Engineer: The target is a CID domain-containing protein from Cryptosporidium, possibly just one domain of it: MRDNKGREENYPVVPTDRILRNFKQLSHHNDSISQMASWLSFYRSSGEQLCSLFGEAFVDKSLREEERLAIFYVFHEMVTRAITNDDESRKFFLIGYEQFLLTAAPIISRLTFEQRSPYLQVVRLWQSHQRFPQNVCERLRLLFNSQSGKLI

The starting design is a 92-residue minibinder: NYDDDFFSGSSSLELGKKYQPIIKAIFKFYFGEDIPDFSNLSESDMKRILKDTKKLLKNSEFVDSLEKELSDDDKKLLKEFKKILKSDDDDD

Predicted starting complex, target first:
């Protein structure tokens, strides 16, 4: 039986429109990335909704590439802050792969080699620090590069 | 025995909860939204928030702007918080 006091008031409401607006104002500056990741960490229990918002923000066609990279770096920062042996962190990684990284891959794959490089470097860091399984990191590299041989 | 574990990773959540009104004011200033309570944060999350807060509180223009939105009680909390964060800087 649910307590009326805790039913709706204890589950934080994700401020969807505010998060999307703040993603558009995000800068590459390291402090801006860190602060955004910290803010979103207050909503970590809503990881599925957060990862969906990462995907929604990243695919916005009005963004410049530097803005897209900043969104990716916020996700990367949240990955590096997560404790890999924790069940909630493992759920965030899985949901992030399915809802964000697979959504972002087609856009990343169509970038120039120079523009793709920062994304690929992040995947390399994830693999070396075992943030994602080796086969997931290998798949992400293939997906991010899937257009390079075919667009020539 | 919190004097020993203040910022080094064993009591970051407790320090953040003690100064929660200041942290909430900072995030409201930056992102325009009240944050929920800290029940969803790990020690690692709070450690990063405290690191970012220490850096922000060294900027006098930011501190002046933040104080305009604080109650008298919270201004006292900010003063205490700044002292604690500065004592952590001795080795930096």
């Amino acid at each position: 039986m649910r307590d009326n006091k805790g039913r709706e008031e204890n589950y934080p409401v994700v401020p969807t429109d505010r998060i999307l607006r703040n993603f558009k104002q995000l800068s590459h500056h390291n402090d801006s990335i860190s602060q955004m990741a910290s803010w979103l960490s207050f909503y970590r229990s809503s990881g599925e909704q957060l990862c969906s918002l990462f995907g929604e923000a990243f695919v916005d066609k009005s963004l410049r590439e530097e803005e897209r990279l900043a969104i990716f770096y916020v996700f990367h920062e949240m990955v590096t802050r997560a404790i890999t042996n924790d069940d909630e962190s493992r759920k965030f990684f899985l949901i992030g792969y399915e809802q964000f990284l697979l959504t972002a891959a087609p856009i990343i794959s169509r970038l120039t080699f120079e523009q793709r490089s920062p994304y690929l470097q992040v995947v390399r860091l994830w693999q070396s620090h075992q943030r994602f399984p080796q086969n997931v990191c290998e798949r992400l590299r293939l997906l991010f590069n899937s257009q390079s041989g075919k667009l020539i | 025995n919190y004097d020993d574990d203040f910022f080094s990773g064993s009591s970051s959540l407790e320090l953040g909860k003690k100064y929660q009104p200041i942290i909430k004011a900072i995030f409201k200033f930056y992102f325009g939204e009240d944050i929920p309570d800290f029940s969803n944060l790990s020690e690692s999350d709070m450690k990063r928030i405290l690191k970012d807060t220490k850096k922000l509180l060294k900027n006098s223009e930011f501190v002046d702007s933040l104080e305009k939105e604080l109650s008298d009680d919270d201004k006292k909390l900010l003063k205490e918080f700044k002292k604690i964060l500065k004592s952590d800087d001795d080795d930096d």

Where does it sit?

Analyst: On a mostly helical surface, where the target's aromatic Trp39, Phe42 and Tyr43 lie beside polar Ser34, Gln35 and Ser38, with Arg18, Arg44 and Arg81 adding positive charge. The binder meets it with its first two helices and the loop between them. All structures and binding outcomes here are computed rather than measured.

Engineer: Each variant is compared with the template, the best design so far. What does Ile49Tyr do in the binder's second helix?

Analyst: Computed binding goes down sharply. Isoleucine rests against target Ser38 and Phe42, whereas the tyrosine variant cannot be placed reliably. The ring may be too bulky here.

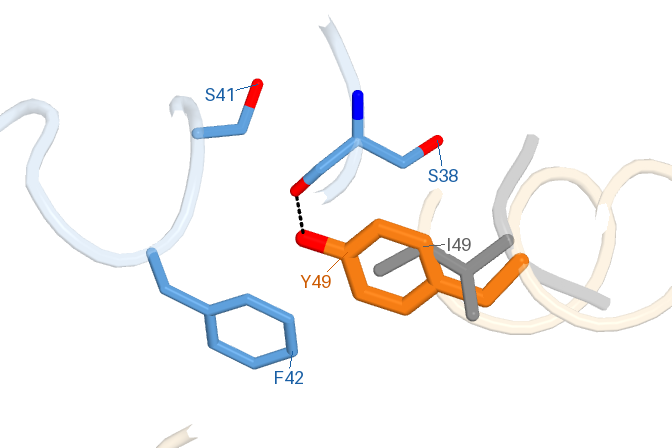
Ile49Tyr, with the old side chain gray, the new one orange, and target Ser38, Ser41 and Phe42 blue. Dashes in these pictures mark polar contacts in a single prediction; a bond that most other predictions lack is treated as absent in the text.

Engineer: And Tyr30Trp, in the first helix?

Analyst: The modelled interaction gets weaker. Tyrosine lies against target Gln35 and hydrogen-bonds to it. The larger tryptophan gives up both contacts and only grazes target His29.

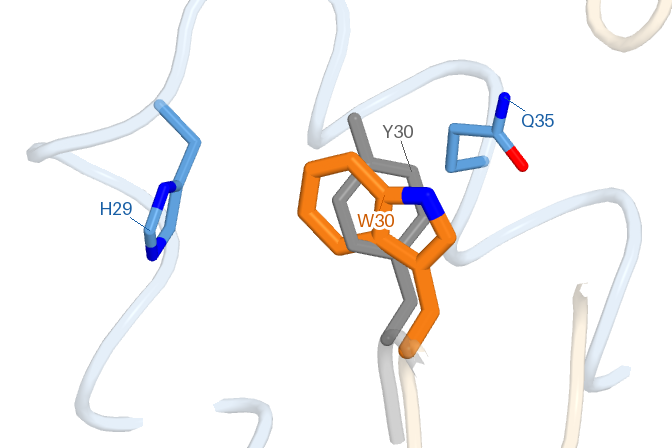
Tyr30Trp with target His29 and Gln35.

Engineer: What about Phe31Trp, next door?

Analyst: It is disfavored by the calculation. Both residues make a backbone hydrogen bond to target Asn22 and pack against Asn22, Gln35, Met36 and Trp39, so the contacts don't explain the loss.

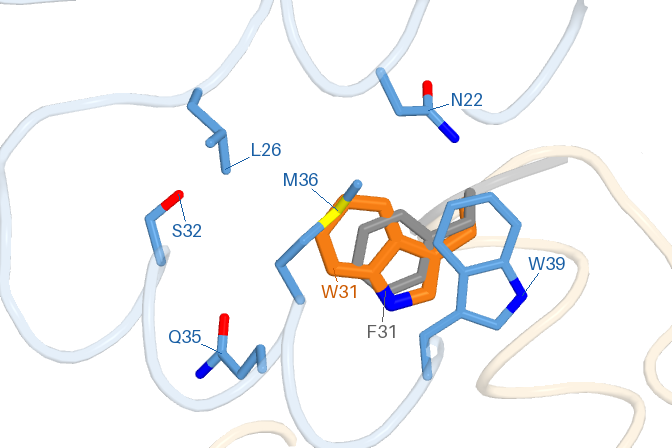
Phe31Trp among target Asn22, Gln35, Met36 and Trp39.

Engineer: How does Glu33Gln fare in the connecting loop?

Analyst: It brings a large predicted loss. Neutral glutamine still touches target Pro15, but trades the salt bridge with Arg18 for hydrogen bonds to Tyr43 and the Val13 backbone. The binder shifts, gaining some contacts while its Phe27 leaves target Ser38 and its Tyr30 leaves target Gln35. That rearrangement may matter more than the bridge itself.

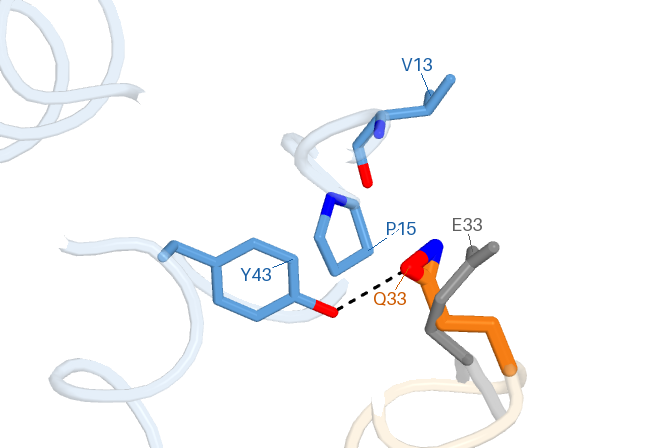
Glu33Gln with target Val13, Pro15 and Tyr43, the old binder overlaid on the new pose.

Engineer: What happens with Phe31Arg?

Analyst: The modelled interface deteriorates badly, and no dependable binding arrangement emerges. Phenylalanine's nonpolar neighbors, target Met36 and Trp39, probably offer a poor home for a charged group.

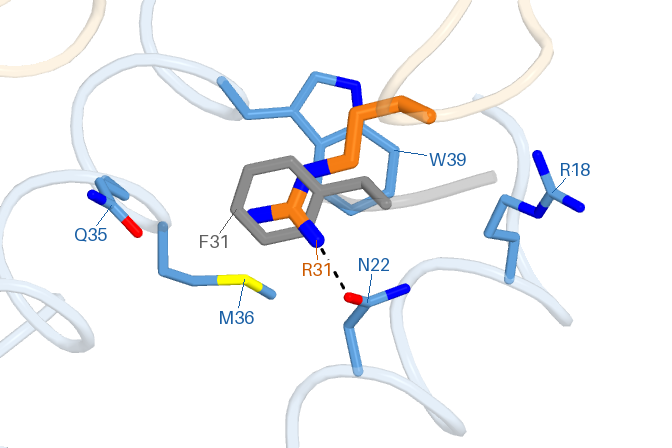
Phe31Arg with target Arg18, Asn22, Gln35, Met36 and Trp39.

Engineer: Suppose Ile35Val, in the loop, comes together with Ile49Val.

Analyst: Computed binding is about unchanged. Both shorter side chains still reach target Phe42, and binder Val49 keeps target Ser38, although binder Tyr30 stops packing against target Gln35. The template keeps its isoleucines.

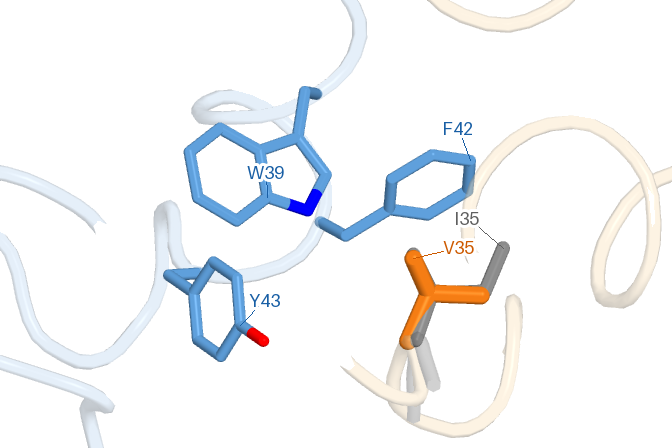
Ile35Val with target Trp39, Phe42 and Tyr43.

Engineer: And the loop mutation Pro36Tyr, paired with Ile49Leu?

Analyst: The calculation strongly disfavors the pair. Proline nestles against target Pro12, Phe42 and Tyr43, and isoleucine against Ser38 and Phe42, but the variant's placement is uncertain. Losing proline's rigidity could unsettle the loop, though neither mutation can be blamed alone.

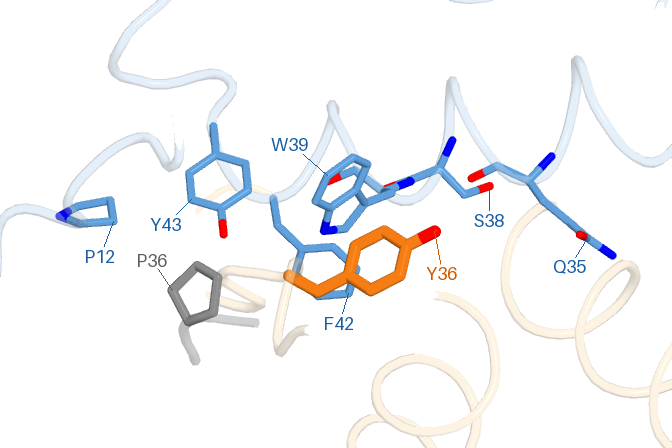
Pro36Tyr overlaid on the earlier design's pose, with target Pro12, Trp39, Phe42 and Tyr43.

Engineer: What does Arg48Asn do in the second helix?

Analyst: Computed binding goes up, and this variant becomes the template. The binder's arginine sits close to target Arg81, positive against positive. Asparagine keeps the contact without the charge, which probably relieves repulsion. Binder Tyr30 loses its packing against target Gln35 but retains the hydrogen bond.

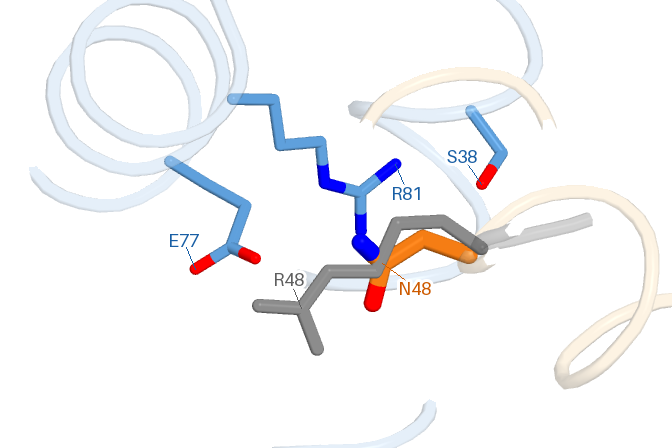
Arg48Asn with target Ser38, Glu77 and Arg81.

Engineer: How about Tyr30Lys?

Analyst: That gives a predicted gain, so Lys30 joins Asn48 in the template. The hydrogen bond to target Gln35 disappears, and lysine merely brushes Asn22 and Gln35. These contacts don't explain the gain, but they suggest that losing this bond is not the whole reason tryptophan fares worse.

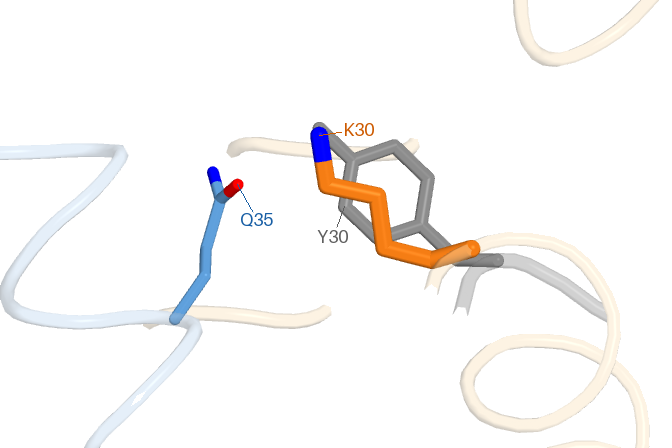
Tyr30Lys with target Gln35.

Engineer: What follows from Asp52Gln, in the second helix?

Analyst: The modelled interaction weakens. In the current template, aspartate hydrogen-bonds to target Ser34 and Ser38 and forms a salt bridge with Arg81. Glutamine still lies against both serines and Gln35, but makes none of those polar links. The bridge from binder Glu33 to target Arg18 also goes.

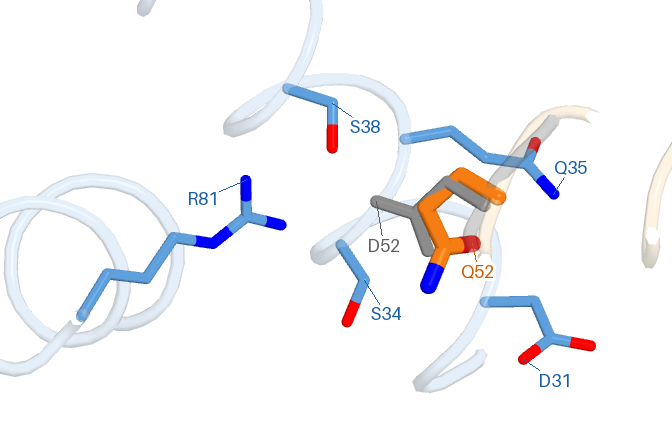
Asp52Gln with target Ser34, Gln35, Ser38 and Arg81.

Engineer: And Asp52His?

Analyst: Computed binding falls steeply. Histidine touches target Gln35 and Ser38, but loses Ser34, the hydrogen bonds and the salt bridge. A mostly neutral ring seems a poor substitute for a compact carboxylate.

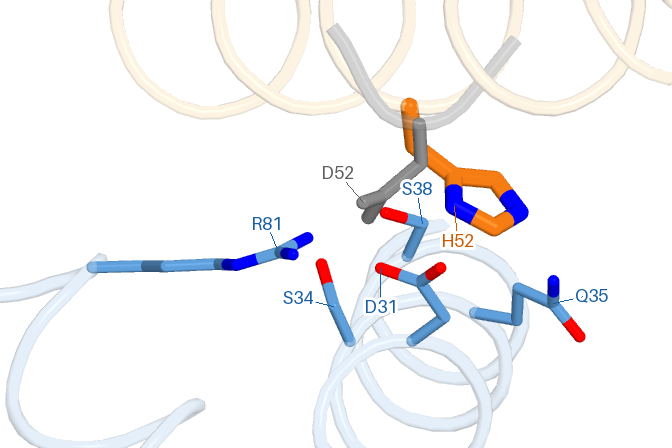
Asp52His with target Ser34, Gln35, Ser38 and Arg81.

Engineer: What about Asp52Glu, which keeps the charge?

Analyst: It too is disfavored by the calculation. Glutamate retains the packing and the hydrogen bond to target Ser34, but not the bond to Ser38 or the bridge to Arg81. Binder Glu33 also loses its salt bridge, and binder Ile49 leaves target Ser38. The extra methylene probably misplaces the carboxylate, so length appears to matter alongside charge.

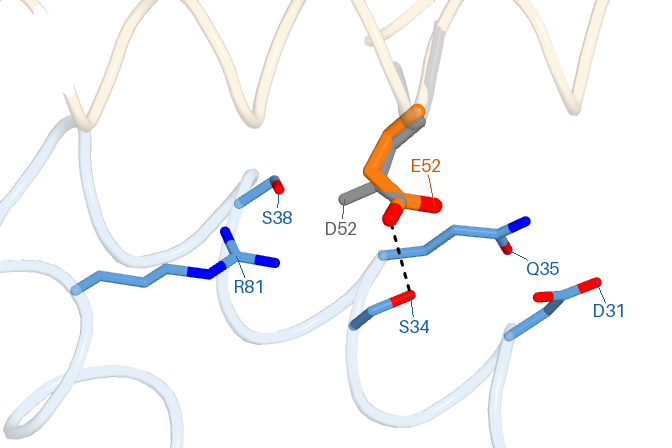
Asp52Glu with target Ser34, Gln35, Ser38 and Arg81.

Engineer: How does Ile49Lys fare?

Analyst: Predicted binding stays about level, and the template is unchanged. Lysine keeps target Phe42, presumably through its flexible hydrocarbon stem, and swaps packing against Ser38 for a hydrogen bond to Ser41. That may offset binder Glu33 losing its salt bridge and binder Leu41 losing target Phe42.

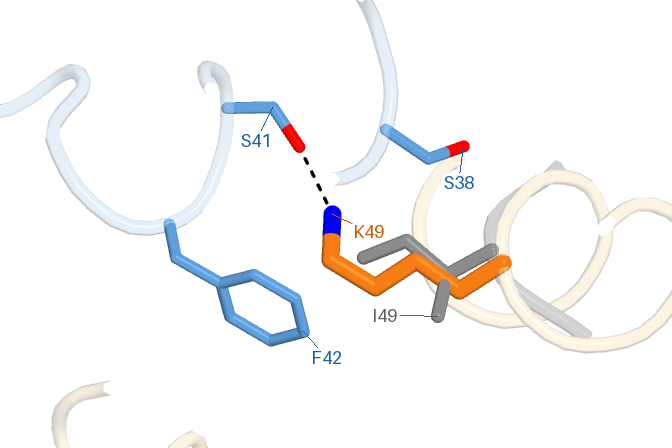
Ile49Lys with target Ser38, Ser41 and Phe42.

Engineer: And Ile49Phe?

Analyst: The modelled interaction gets much weaker. The ring still meets target Ser38 and Phe42, but binder Phe27 loses both, and binder Asp34 loses its backbone hydrogen bond to target Tyr43. The ring plausibly crowds the interface, despite new packing between binder Lys55 and target Asp31.

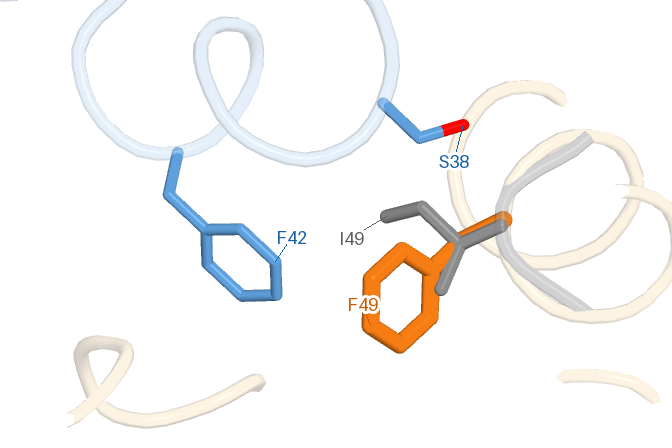
Ile49Phe with target Ser38 and Phe42.

Engineer: What do Phe27Val and Phe31Gln do together in the first helix?

Analyst: They produce a large predicted loss. Phe27 covers target Ser38, Trp39 and Phe42, while valine makes no lasting contact. Glutamine hydrogen-bonds to target Asn22, makes a backbone hydrogen bond with Arg18 and keeps Trp39, but leaves Gln35 and Met36. Lost aromatic packing is a likely cause, though each mutation's share is unknown.

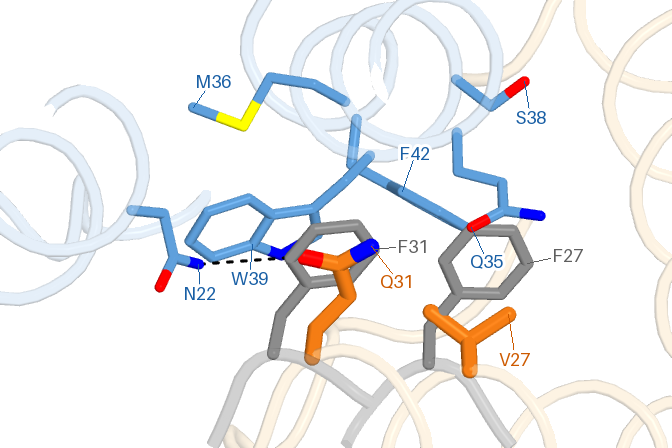
Phe27Val and Phe31Gln with target Asn22, Gln35, Met36, Ser38, Trp39 and Phe42.

Engineer: What about Tyr2Lys, near the binder's N-terminus, with Gly32Trp in the connecting loop?

Analyst: The modelled interface improves, and both enter the template. Position 2 has no persistent target contact either way. Tryptophan keeps glycine's backbone hydrogen bond to target Arg18 and adds packing against it, a pairing that often suits aromatic rings. Binder Glu33 loses its bridge to that arginine but now touches target Trp39. Binder Asp45 reaches target Ser41, and binder Asn48 gains a backbone hydrogen bond to target Ser38. The new packing could contribute, but neither mutation is assessed alone.

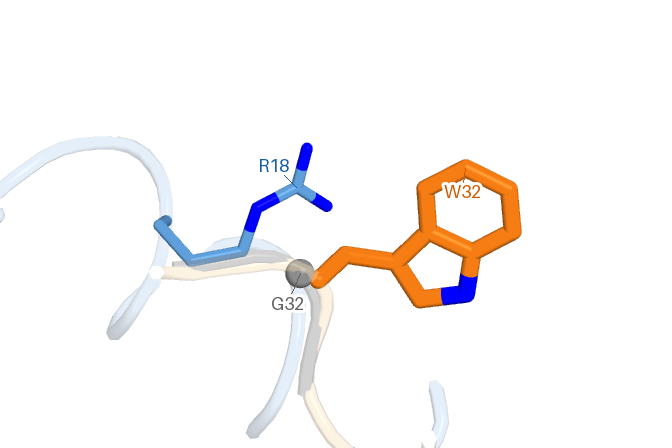
Gly32Trp with target Arg18.

Engineer: What does Ile35Val do by itself?

Analyst: Computed binding hardly moves. Either side chain contacts target Phe42, so the extra methyl group seems dispensable. Isoleucine stays in the template.

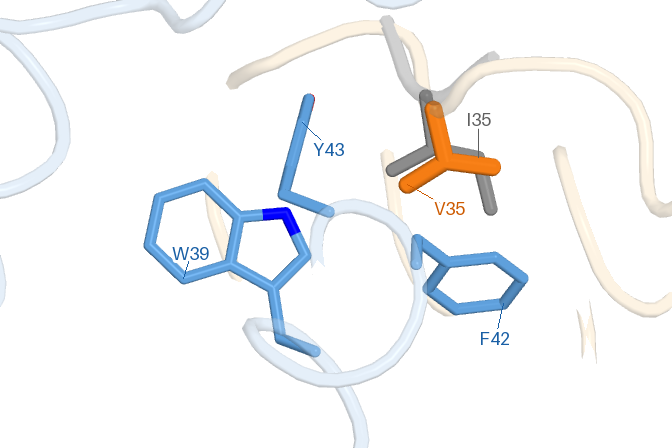
Ile35Val with target Trp39, Phe42 and Tyr43.

Engineer: And Ile49Tyr on this template?

Analyst: It is again strongly disfavored by the calculation. Tyrosine now retains target Ser38 and Phe42, and binder Phe31 gains packing against target Asn22. However, the binder's second helix loses its hydrogen bonds from Ser44 to the target's Arg81 backbone and from Asn48 to target Ser38, plus its Asp45 contact with target Ser41. As with phenylalanine, the ring seems to hold its own contacts at its neighbors' expense.

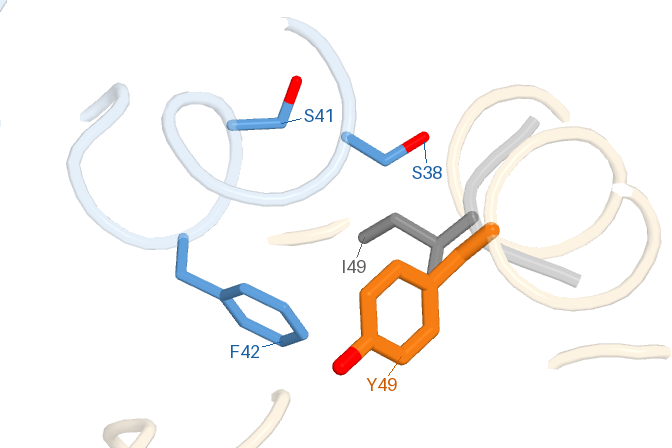
Ile49Tyr with target Ser38, Ser41 and Phe42.

Engineer: Which design comes out best overall?

Analyst: The one carrying Tyr2Lys, Tyr30Lys, Gly32Trp and Arg48Asn. Its predicted binding is far better than the starting design's, and its interface is modelled with confidence.

Its sequence is: NKDDDFFSGSSSLELGKKYQPIIKAIFKFKFWEDIPDFSNLSESDMKNILKDTKKLLKNSEFVDSLEKELSDDDKKLLKEFKKILKSDDDDD

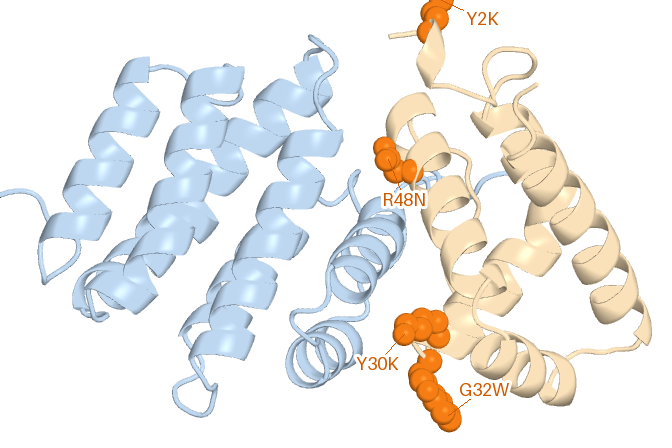
The whole final complex, with the target pale blue, the binder pale orange, and side chains that differ from the start as orange spheres.

Engineer: So what does this target want from a binder?

Analyst: The predictions favor a nonpolar face over target Trp39 and Phe42, supplied by binder Phe27, Phe31, Ile35, Pro36, Phe38, Leu41 and Ile49. At 31, phenylalanine is preferred to tryptophan or arginine. Position 35 accepts valine. Position 49 tolerates lysine, or valine alongside Val35, but aromatic rings there are best avoided.

Around that face, they favor a short acid at binder position 52, reaching target Ser34, Ser38 and Arg81, and neutral asparagine over arginine at 48, beside that same target arginine. Glutamate is preferred to glutamine at 33, although its salt bridge is absent from the best design. Lysine is favored over tyrosine or tryptophan at 30, for unclear reasons, and tryptophan at 32, lying against target Arg18, is favored in combination with binder Lys2.